User: The target is a Mov34/MPN/PAD-1 family protein from Bacteroidota.

Target sequence: MSNMCKAIRFKLPNNEILQINGDVIKKLSSFKQIESKSTEAGGILLGRIIKETNHLIIDELTIPSHNDVRKRFYFKRNKNSHQEIVDIRWLESDKTENYFGEWHTHAEDIPIPSSVDKNDWRRRVKEDKLFLFFLISIIVGRKNIGVWLTDKNKKTVKLRKINVGI

Starting nanobody, numbered sequentially: EVQLVESGGGLVQPGGSLRLSCTASGMISGSYEIGWYRQAPGNQRELAATINSIDLANYADSVKGRFTISRDKNTVYLQMNSLKPEDTAVYYCHLELKENWRDSPTYWGQGTQVTVSS

The predicted pose of the binder on its target:
């Protein structure tokens, strides 16, 4: 519980930091698929670049809407519902809050992306209007959260969590 | 406005090496991708290599294993080894800069000639 309220940091390929703020971690964790009937949840990740350090901060997400498709092993967000939230936050932030990627849950303790997940991420990198030239993907498992990065050449790598004491 | 200045082109024999550089003037920070496109006479301009703000590189299949792109601050380098006559082209530095998810200005250098000939 306390670990879910703290920010979590990951190392990017250039050794800069991707931070996921504690309130985002708390919201992600509230959608864990604990019970056998739990459906997948998902949404969009929003964030900003900190100019002084060039670090990436994920400070907001969209959550499932009633128009989304949610099944035990499948989530498909309603594009329009989530895009409206992205557009509003972008304008309210004076264009500093941007689309960073997507999240969804898995009904497993330690999340591992499926081939379907990886193919979808590669498709999004090719087709979506990306702020980052790469896509950040979060999978929320029952016991752990994994973070992946997919670049334009369709490589997907898992980001390494930074332990206390950088 | 960003200006891109290339250097390092020239004439080299097959199997030789060249090192191109491109220095961006002006402010480059945040989210960007910088690198090299090339154009041989009669052909379309094509990707050779790019590197983004987190040092992820992308290469055309025709140059993988022979070309290496790297970045140091506002300067990008293209080390070209084992050059072939097919690599003869004008090499253009290219920058795409994301100001936000909707605004992505692009910039091109004037190009530098690379000629691989015996």
């Amino acid at each position: 519980m306390s670990n879910m309220c703290k920010a979590i940091r990951f190392k990017l390929p250039n050794n800069e930091i991707l931070q996921i703020n504690g309130d985002v971690i708390k919201k992600l964790s509230s959608f864990k698929q604990i019970e056998s009937k739990s459906t997948e949840a998902g949404g969009i990740l929003l964030g900003r670049i900190i100019k002084e350090t060039n670090h990436l901060i994920i400070d907001e997400l969209t959550i499932p809407s009633h128009n989304d498709v949610r099944k035990r092993f499948y989530f498909k967000r309603n594009k329009n519902s989530h895009q409206e939230i992205v557009d509003i936050r972008w304008l309210e932030s004076d264009k500093t809050e941007n689309y960073f990627g997507e999240w969804h849950t898995h009904a497993e303790d330690i999340p591992i992306p499926s081939s379907v997940d990886k193919n979808d991420w590669r498709r999004r990198v090719k087709e979506d209007k990306l702020f980052l030239f790469f896509l950040i993907s979060i999978i929320v498992g029952r016991k752990n959260i994994g973070v992946w990065l997919t670049d334009k050449n369709k490589k997907t790598v898992k980001l390494r969590k930074i332990n206390v004491g950088i | 406005e960003v200006q891109l200045v290339e250097s390092g082109g020239g004439l080299v024999q097959p199997g030789g090496s060249l090192r191109l550089s491109c220095t961006a003037s002006g402010m480059i920070s945040g989210s960007y991708e910088i690198g090299w496109y090339r154009q041989a006479p009669g052909n379309q301009r094509e990707l050779a290599a790019t590197i983004n703000s987190i040092d992820l590189a992308n290469y055309a299949d025709s140059v993988k294993g022979r070309f290496t792109i790297s970045r140091d601050k506002n300067t990008v380098y293209l080390q070209m080894n084992s050059l072939k006559p097919e690599d003869t082209a004008v090499y253009y530095c290219h920058l795409e800069l994301k100001e936000n998810w909707r605004d992505s200005p692009t910039y091109w250098g004037q190009g530098t000639q690379v000629t691989v000939s015996s």

Model: All structures and binding effects here are computed predictions, not experimental findings.

User: Is the binder improved by p.Ser29Asn, p.Ile54Leu and p.Ala57Gln?

Model: It appears not; predicted binding worsens. In CDR2, Ile54 packs against the target's Pro13, Asn14 and Phe134, with a backbone hydrogen bond to Asn14. Leucine reaches Leu12 but loses Pro13 and that bond, suggesting a poorer fit. Binder position 29 stays peripheral, and 57 keeps its backbone bond to target Asn153.

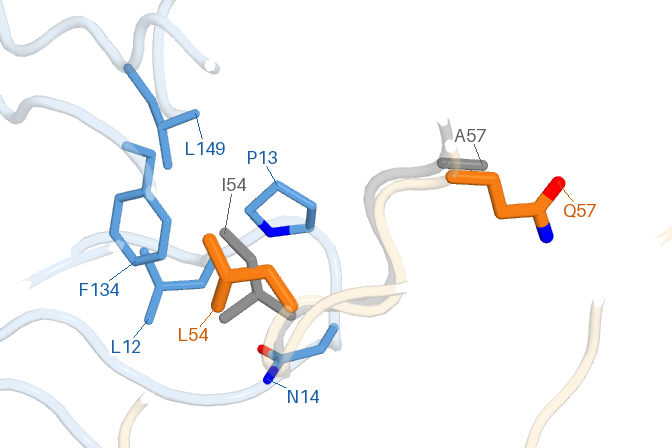
p.Ile54Leu and p.Ala57Gln near target Pro13, Asn14 and Phe134, with old side chains gray, new ones orange and target residues blue. The close-ups each come from a single predicted structure, whose polar contacts are dashed; the discussion ignores those that don't recur across predictions.

User: Can a variant with p.Glu96Met and p.Asn100Arg out-bind the incumbent?

Model: No, it is predicted to fall short. These CDR3 positions still touch target Phe133 and Trp90, respectively, but the binder's Trp101 loses its hold on target Asn98 and Phe131. The loop may be disturbed.

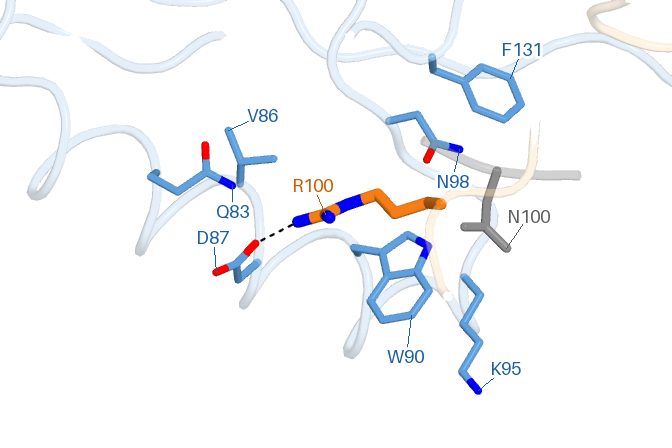
p.Asn100Arg near target Trp90, Asn98 and Phe131.

User: How do p.Gly30Leu and p.Trp101Asn alter recognition of the target?

Model: Predicted recognition improves, making this the incumbent. Leu30 in CDR1 trades a backbone bond to target Asn54 for packing against Ile49 and Lys51. Asn101 gives up tryptophan's contacts with target Trp90, Lys129 and Phe131, keeps Asn98, and hydrogen-bonds to the Tyr99 backbone. A small polar group may suit that exposed backbone, though either replacement could be responsible.

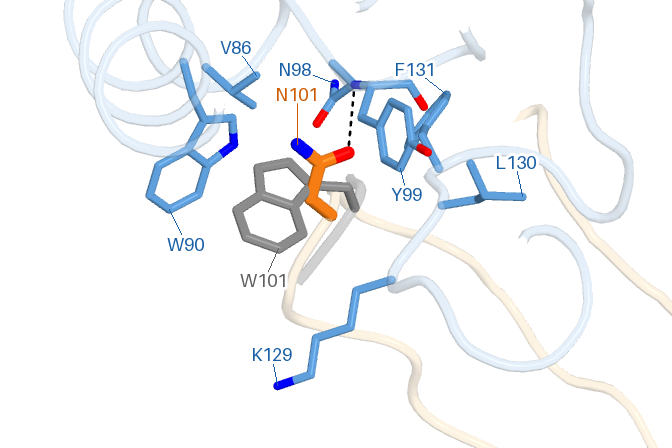
p.Trp101Asn near target Trp90, Asn98 and Tyr99.

User: Is p.Ile54Thr with p.Glu99Leu a gain, a loss or neutral?

Model: A large predicted loss. Thr54 keeps the backbone bond to target Asn14 but no longer reaches Pro13, and is probably too small and polar for this hydrophobic patch. Binder position 99 only grazes target Phe131 either way.

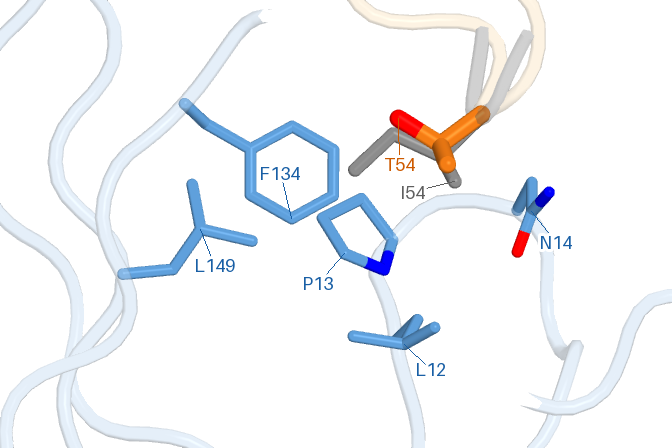
p.Ile54Thr near target Pro13, Asn14 and Phe134.

User: Would I regret ordering p.Ser31Gly with p.Arg102Lys?

Model: Probably; predicted binding gets much worse. Ser31 packs against target Phe131 and hydrogen-bonds to its backbone, an anchor glycine cannot supply. Lys102 swaps packing on target Trp90 for a salt bridge to Asp87, while binder Ser53 and Asn101 lose backbone bonds. The missing serine hydroxyl is a plausible cause.

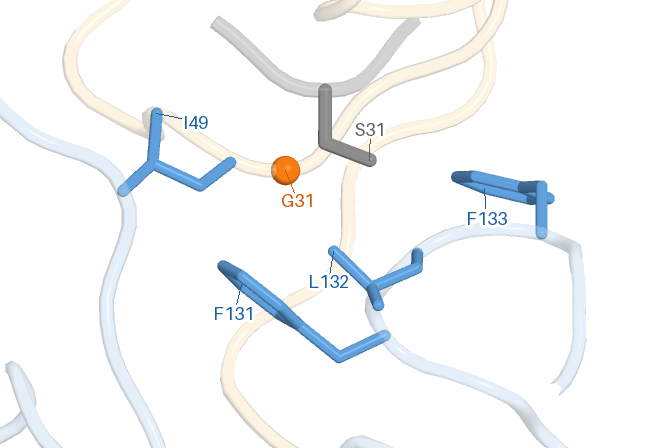
p.Ser31Gly near target Phe131 and Phe133.

User: What is the verdict on p.Asn52Val, p.Asp55Ala and p.Glu99Tyr: tighter, looser or the same?

Model: Looser, by prediction. Val52 gains packing on target Phe133, Ala55 still meets Asn14, and Tyr99 stays marginal. Elsewhere, binder Leu56, Asn101 and Arg102 lose packing on target Asp151, Asn98 and Trp90, respectively, which may outweigh the gain.

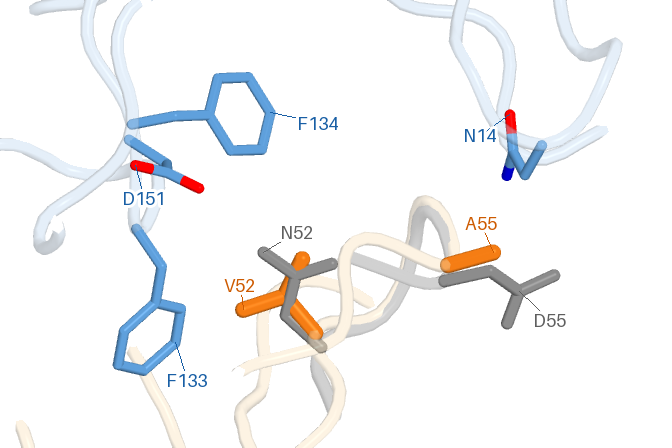
p.Asn52Val and p.Asp55Ala near target Asn14 and Phe133.

User: Is the binder improved by p.Ile54Leu with p.Arg102Gln?

Model: It appears not; modelled binding worsens. Leu54 keeps target Pro13 this time and adds Leu12, but again loses the backbone bond to Asn14. Isoleucine's branching near the backbone may position the loop better. Gln102 still touches target Trp90, though its lost charge could also matter.

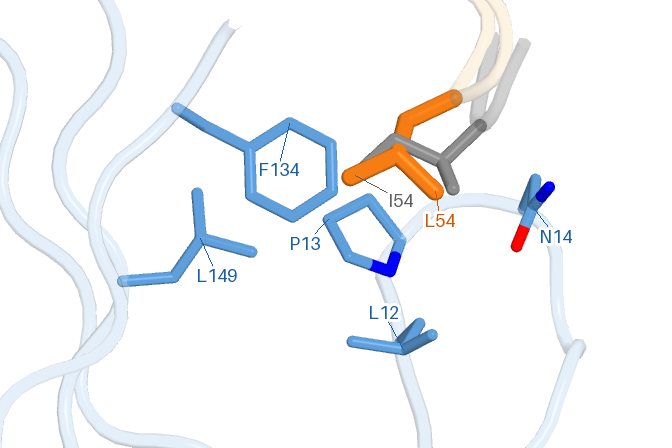
p.Ile54Leu near target Leu12, Pro13 and Asn14.

User: Can p.Leu56Phe with p.Asn101Arg out-bind the incumbent?

Model: No, it is predicted to fall far short. Phe56 keeps target Pro13 and Asp151 and adds Val157. Arg101 abandons target Asn98 and Tyr99 for Trp90 and a salt bridge to Asp87, while binder Arg102 loses Trp90. The salt bridge may be poor compensation for asparagine's hydrogen bonds.

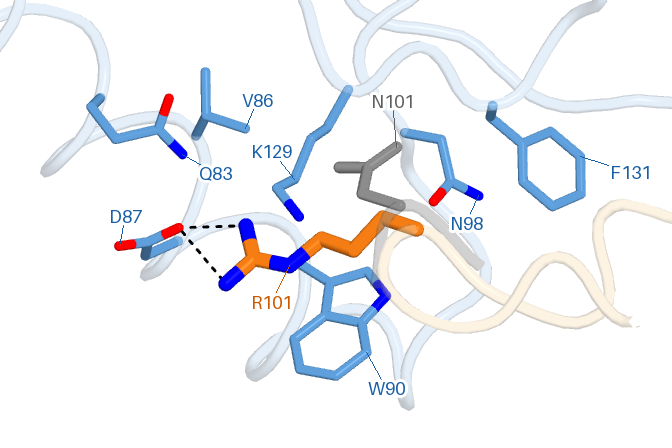
p.Asn101Arg near target Asp87, Trp90 and Asn98.

User: How do p.Tyr32Phe, p.Lys98Gln and p.Asn101Trp alter recognition?

Model: Predicted recognition worsens. Gln98 still packs on target Phe131 and Phe133 but lacks lysine's hydrogen bond to the Leu130 backbone. Trp101 lies against target Gln83, Val86 and Tyr99 and bonds to Asp87, giving up the bonds to Asn98 and Tyr99. Phe32, like tyrosine, hardly engages. The lost hydrogen bonds may explain the decline.

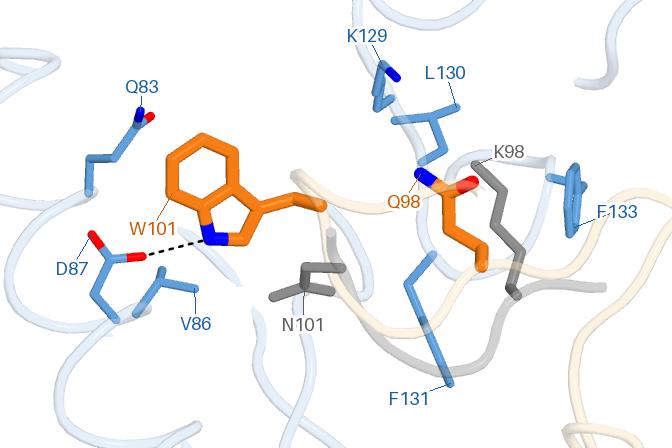
p.Asn101Trp and p.Lys98Gln near target Asp87, Leu130 and Phe131.

User: Gain, loss or neutral for p.Ser31Tyr with p.Lys98Val?

Model: A predicted loss. The binder shifts its pose, with Tyr31 spreading across target Ile49, Trp90, Phe131 and nearby residues. Both original bonds, to the target's Phe131 and Leu130 backbones, disappear, and Val98 loses Phe133. Tyrosine may be too large for serine's place.

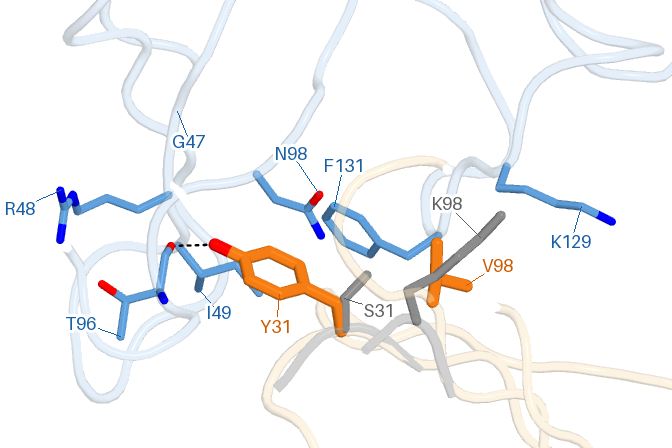
p.Ser31Tyr and p.Lys98Val near target Ile49, Asn98 and Phe131, with the old binder laid onto the new pose.

User: Would I regret ordering p.Leu30Gly, p.Asn58His and p.Lys98Arg?

Model: No, predicted binding improves, and this becomes the incumbent. Arg98 keeps the bond to the target's Leu130 backbone and the packing on Phe131 and Phe133, and adds Lys129. Its long chain and hydrogen-bonding tip seem suited to aromatic rings beside exposed backbone. His58 packs on target Lys152 and bonds to Asn153. Restoring Gly30 sheds leucine's packing, which seems dispensable.

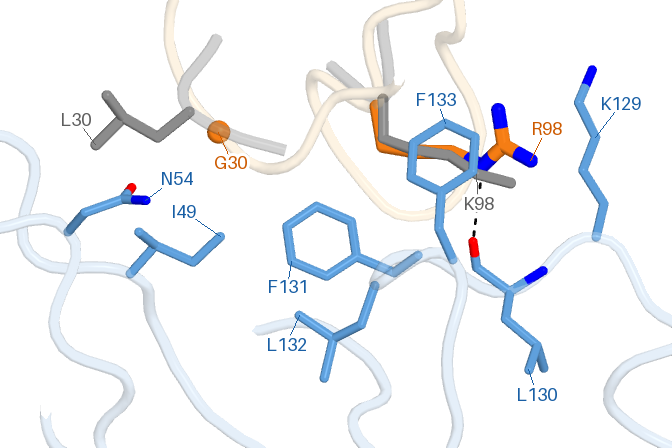
p.Lys98Arg and p.Leu30Gly near target Ile49, Lys129, Leu130 and Phe131.

User: Tighter, looser or the same with p.Ser29Asp, p.Gly30Ser and p.Arg102Pro?

Model: Much looser, by prediction. In the incumbent, Arg102 forms a salt bridge with target Asp87. Proline makes no lasting contact and constrains the backbone, so it is the likeliest cause. Asp29 gains contact with target Lys51, while Ser30 only brushes the surface.

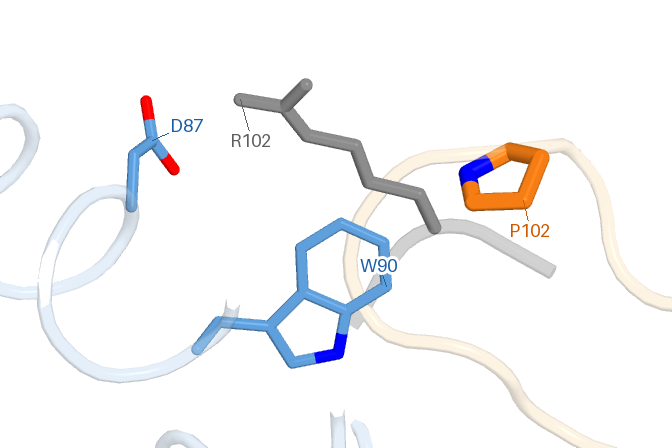
p.Arg102Pro near target Asp87 and Trp90.

User: Is the binder improved by p.Ser53Leu with p.Pro105Arg?

Model: It appears so in the predictions, and this is the new incumbent. Where serine hardly engages, Leu53 packs on target Ile49 and Asn54 and makes a backbone bond to Asn54, plausibly covering hydrophobic surface. Binder Ile54 gains target Leu12, and binder Leu56 gains Phe134. Arg105 has no stable contact, but removing proline could help binder Ser104 form its new bond to target Lys129.

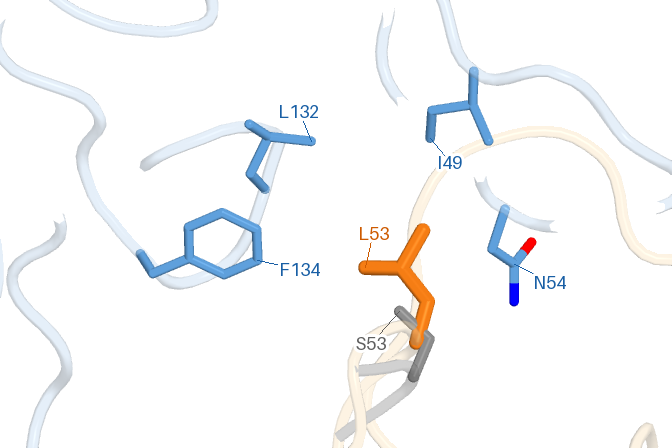
p.Ser53Leu near target Ile49 and Asn54.

User: Can p.Gly30Ser, p.Leu53Phe and p.Asp55Ser out-bind the incumbent?

Model: No, the prediction is roughly a tie, so the incumbent stays. Phe53 extends to the target's Leu56, Leu132 and Phe134, and Ser30 meets Ile49. However, Ser55 largely releases target Asn14 and binder Ile54 loses Leu12, so the effects may cancel.

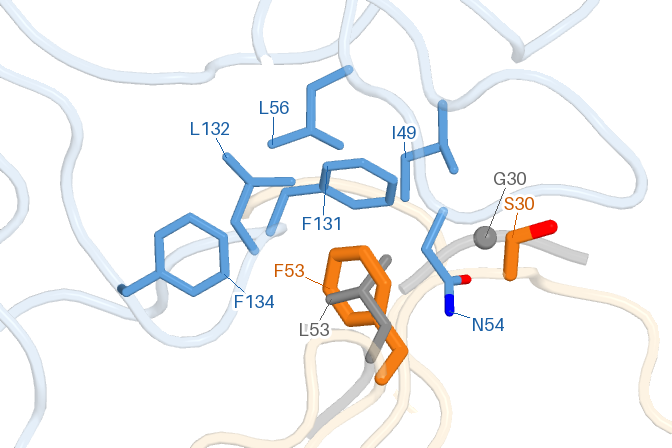
p.Leu53Phe and p.Gly30Ser near target Ile49, Leu132 and Phe134.

User: How do p.Ser31Phe and p.Glu33Tyr alter recognition?

Model: Predicted recognition worsens sharply. Phe31 packs widely, on target Ile49 and Phe131 through Phe134, but cannot bond to the Phe131 backbone. Tyr33 keeps target Phe133 but forfeits the salt bridge to Lys152. Bonds to target Asn153 and Lys129, from binder Ala57 and Ser104, also go. Aromatic bulk seems a poor substitute for these polar anchors.

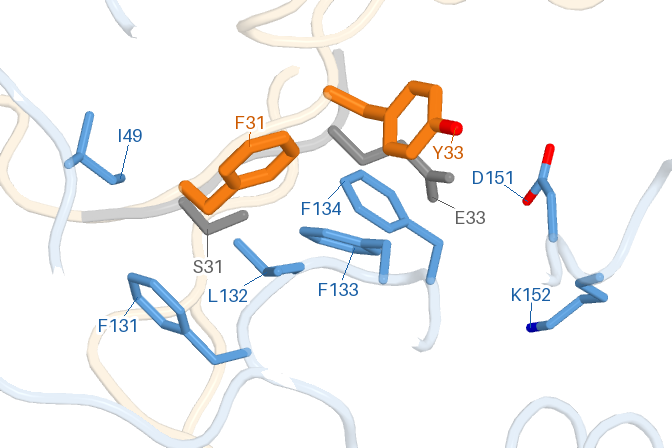
p.Ser31Phe and p.Glu33Tyr near target Phe131, Phe133 and Lys152.

User: Gain, loss or neutral for p.Ser31Thr with p.Leu53Ile?

Model: About neutral in the predictions, so the incumbent stays. Ile53 reproduces leucine's contacts with target Ile49 and Asn54. Thr31 keeps the packing on target Phe131 and Phe133 without serine's hydrogen bond, suggesting that a compact fit here matters alongside that bond.

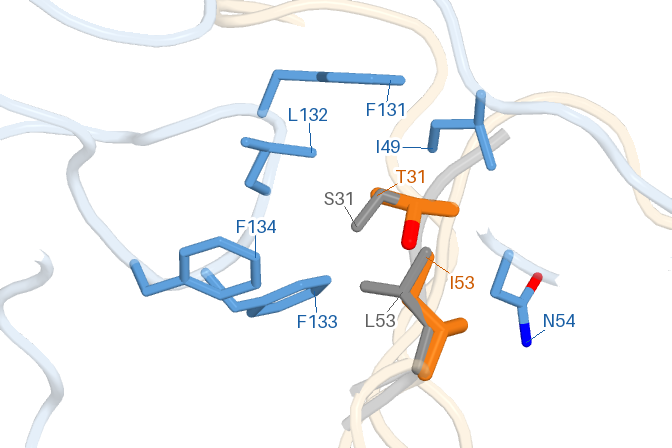
p.Leu53Ile and p.Ser31Thr near target Ile49, Asn54 and Phe131.

User: Which design is best overall, and what does this target want?

Model: The design from step 13 is predicted to bind far better than the start, with a confidently modelled interface. It carries p.Ser53Leu, p.Asn58His, p.Lys98Arg, p.Trp101Asn and p.Pro105Arg.

Final sequence: EVQLVESGGGLVQPGGSLRLSCTASGMISGSYEIGWYRQAPGNQRELAATINLIDLAHYADSVKGRFTISRDKNTVYLQMNSLKPEDTAVYYCHLELRENNRDSRTYWGQGTQVTVSS

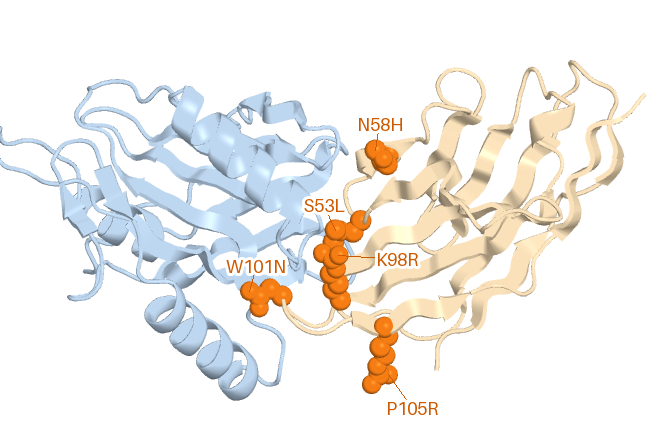
The final complex, with the target pale blue, the binder pale orange and side chains differing from the start as orange spheres.

Every step combines replacements, so individual preferences are inferences. The predictions favor a hydrophobic CDR2: leucine, isoleucine or phenylalanine at 53 against target Ile49, with Ile54 and Leu56 against target Pro13 and Phe134. Around target Phe131 and Phe133, they favor a compact serine or threonine at binder 31, and Arg98 bonding to the target's Leu130 backbone. Polar binder residues complete the interface: Glu33 for target Lys152, His58 for Asn153, Asn101 for Gln83 and Tyr99, and Arg102 for Asp87.

They disfavor designs with glycine or aromatics at binder 31, tyrosine at 33, leucine or threonine at 54, glutamine or valine at 98, bulky residues at 101, or Arg102 replaced. Extra packing seldom appears to pay when it costs the polar anchors.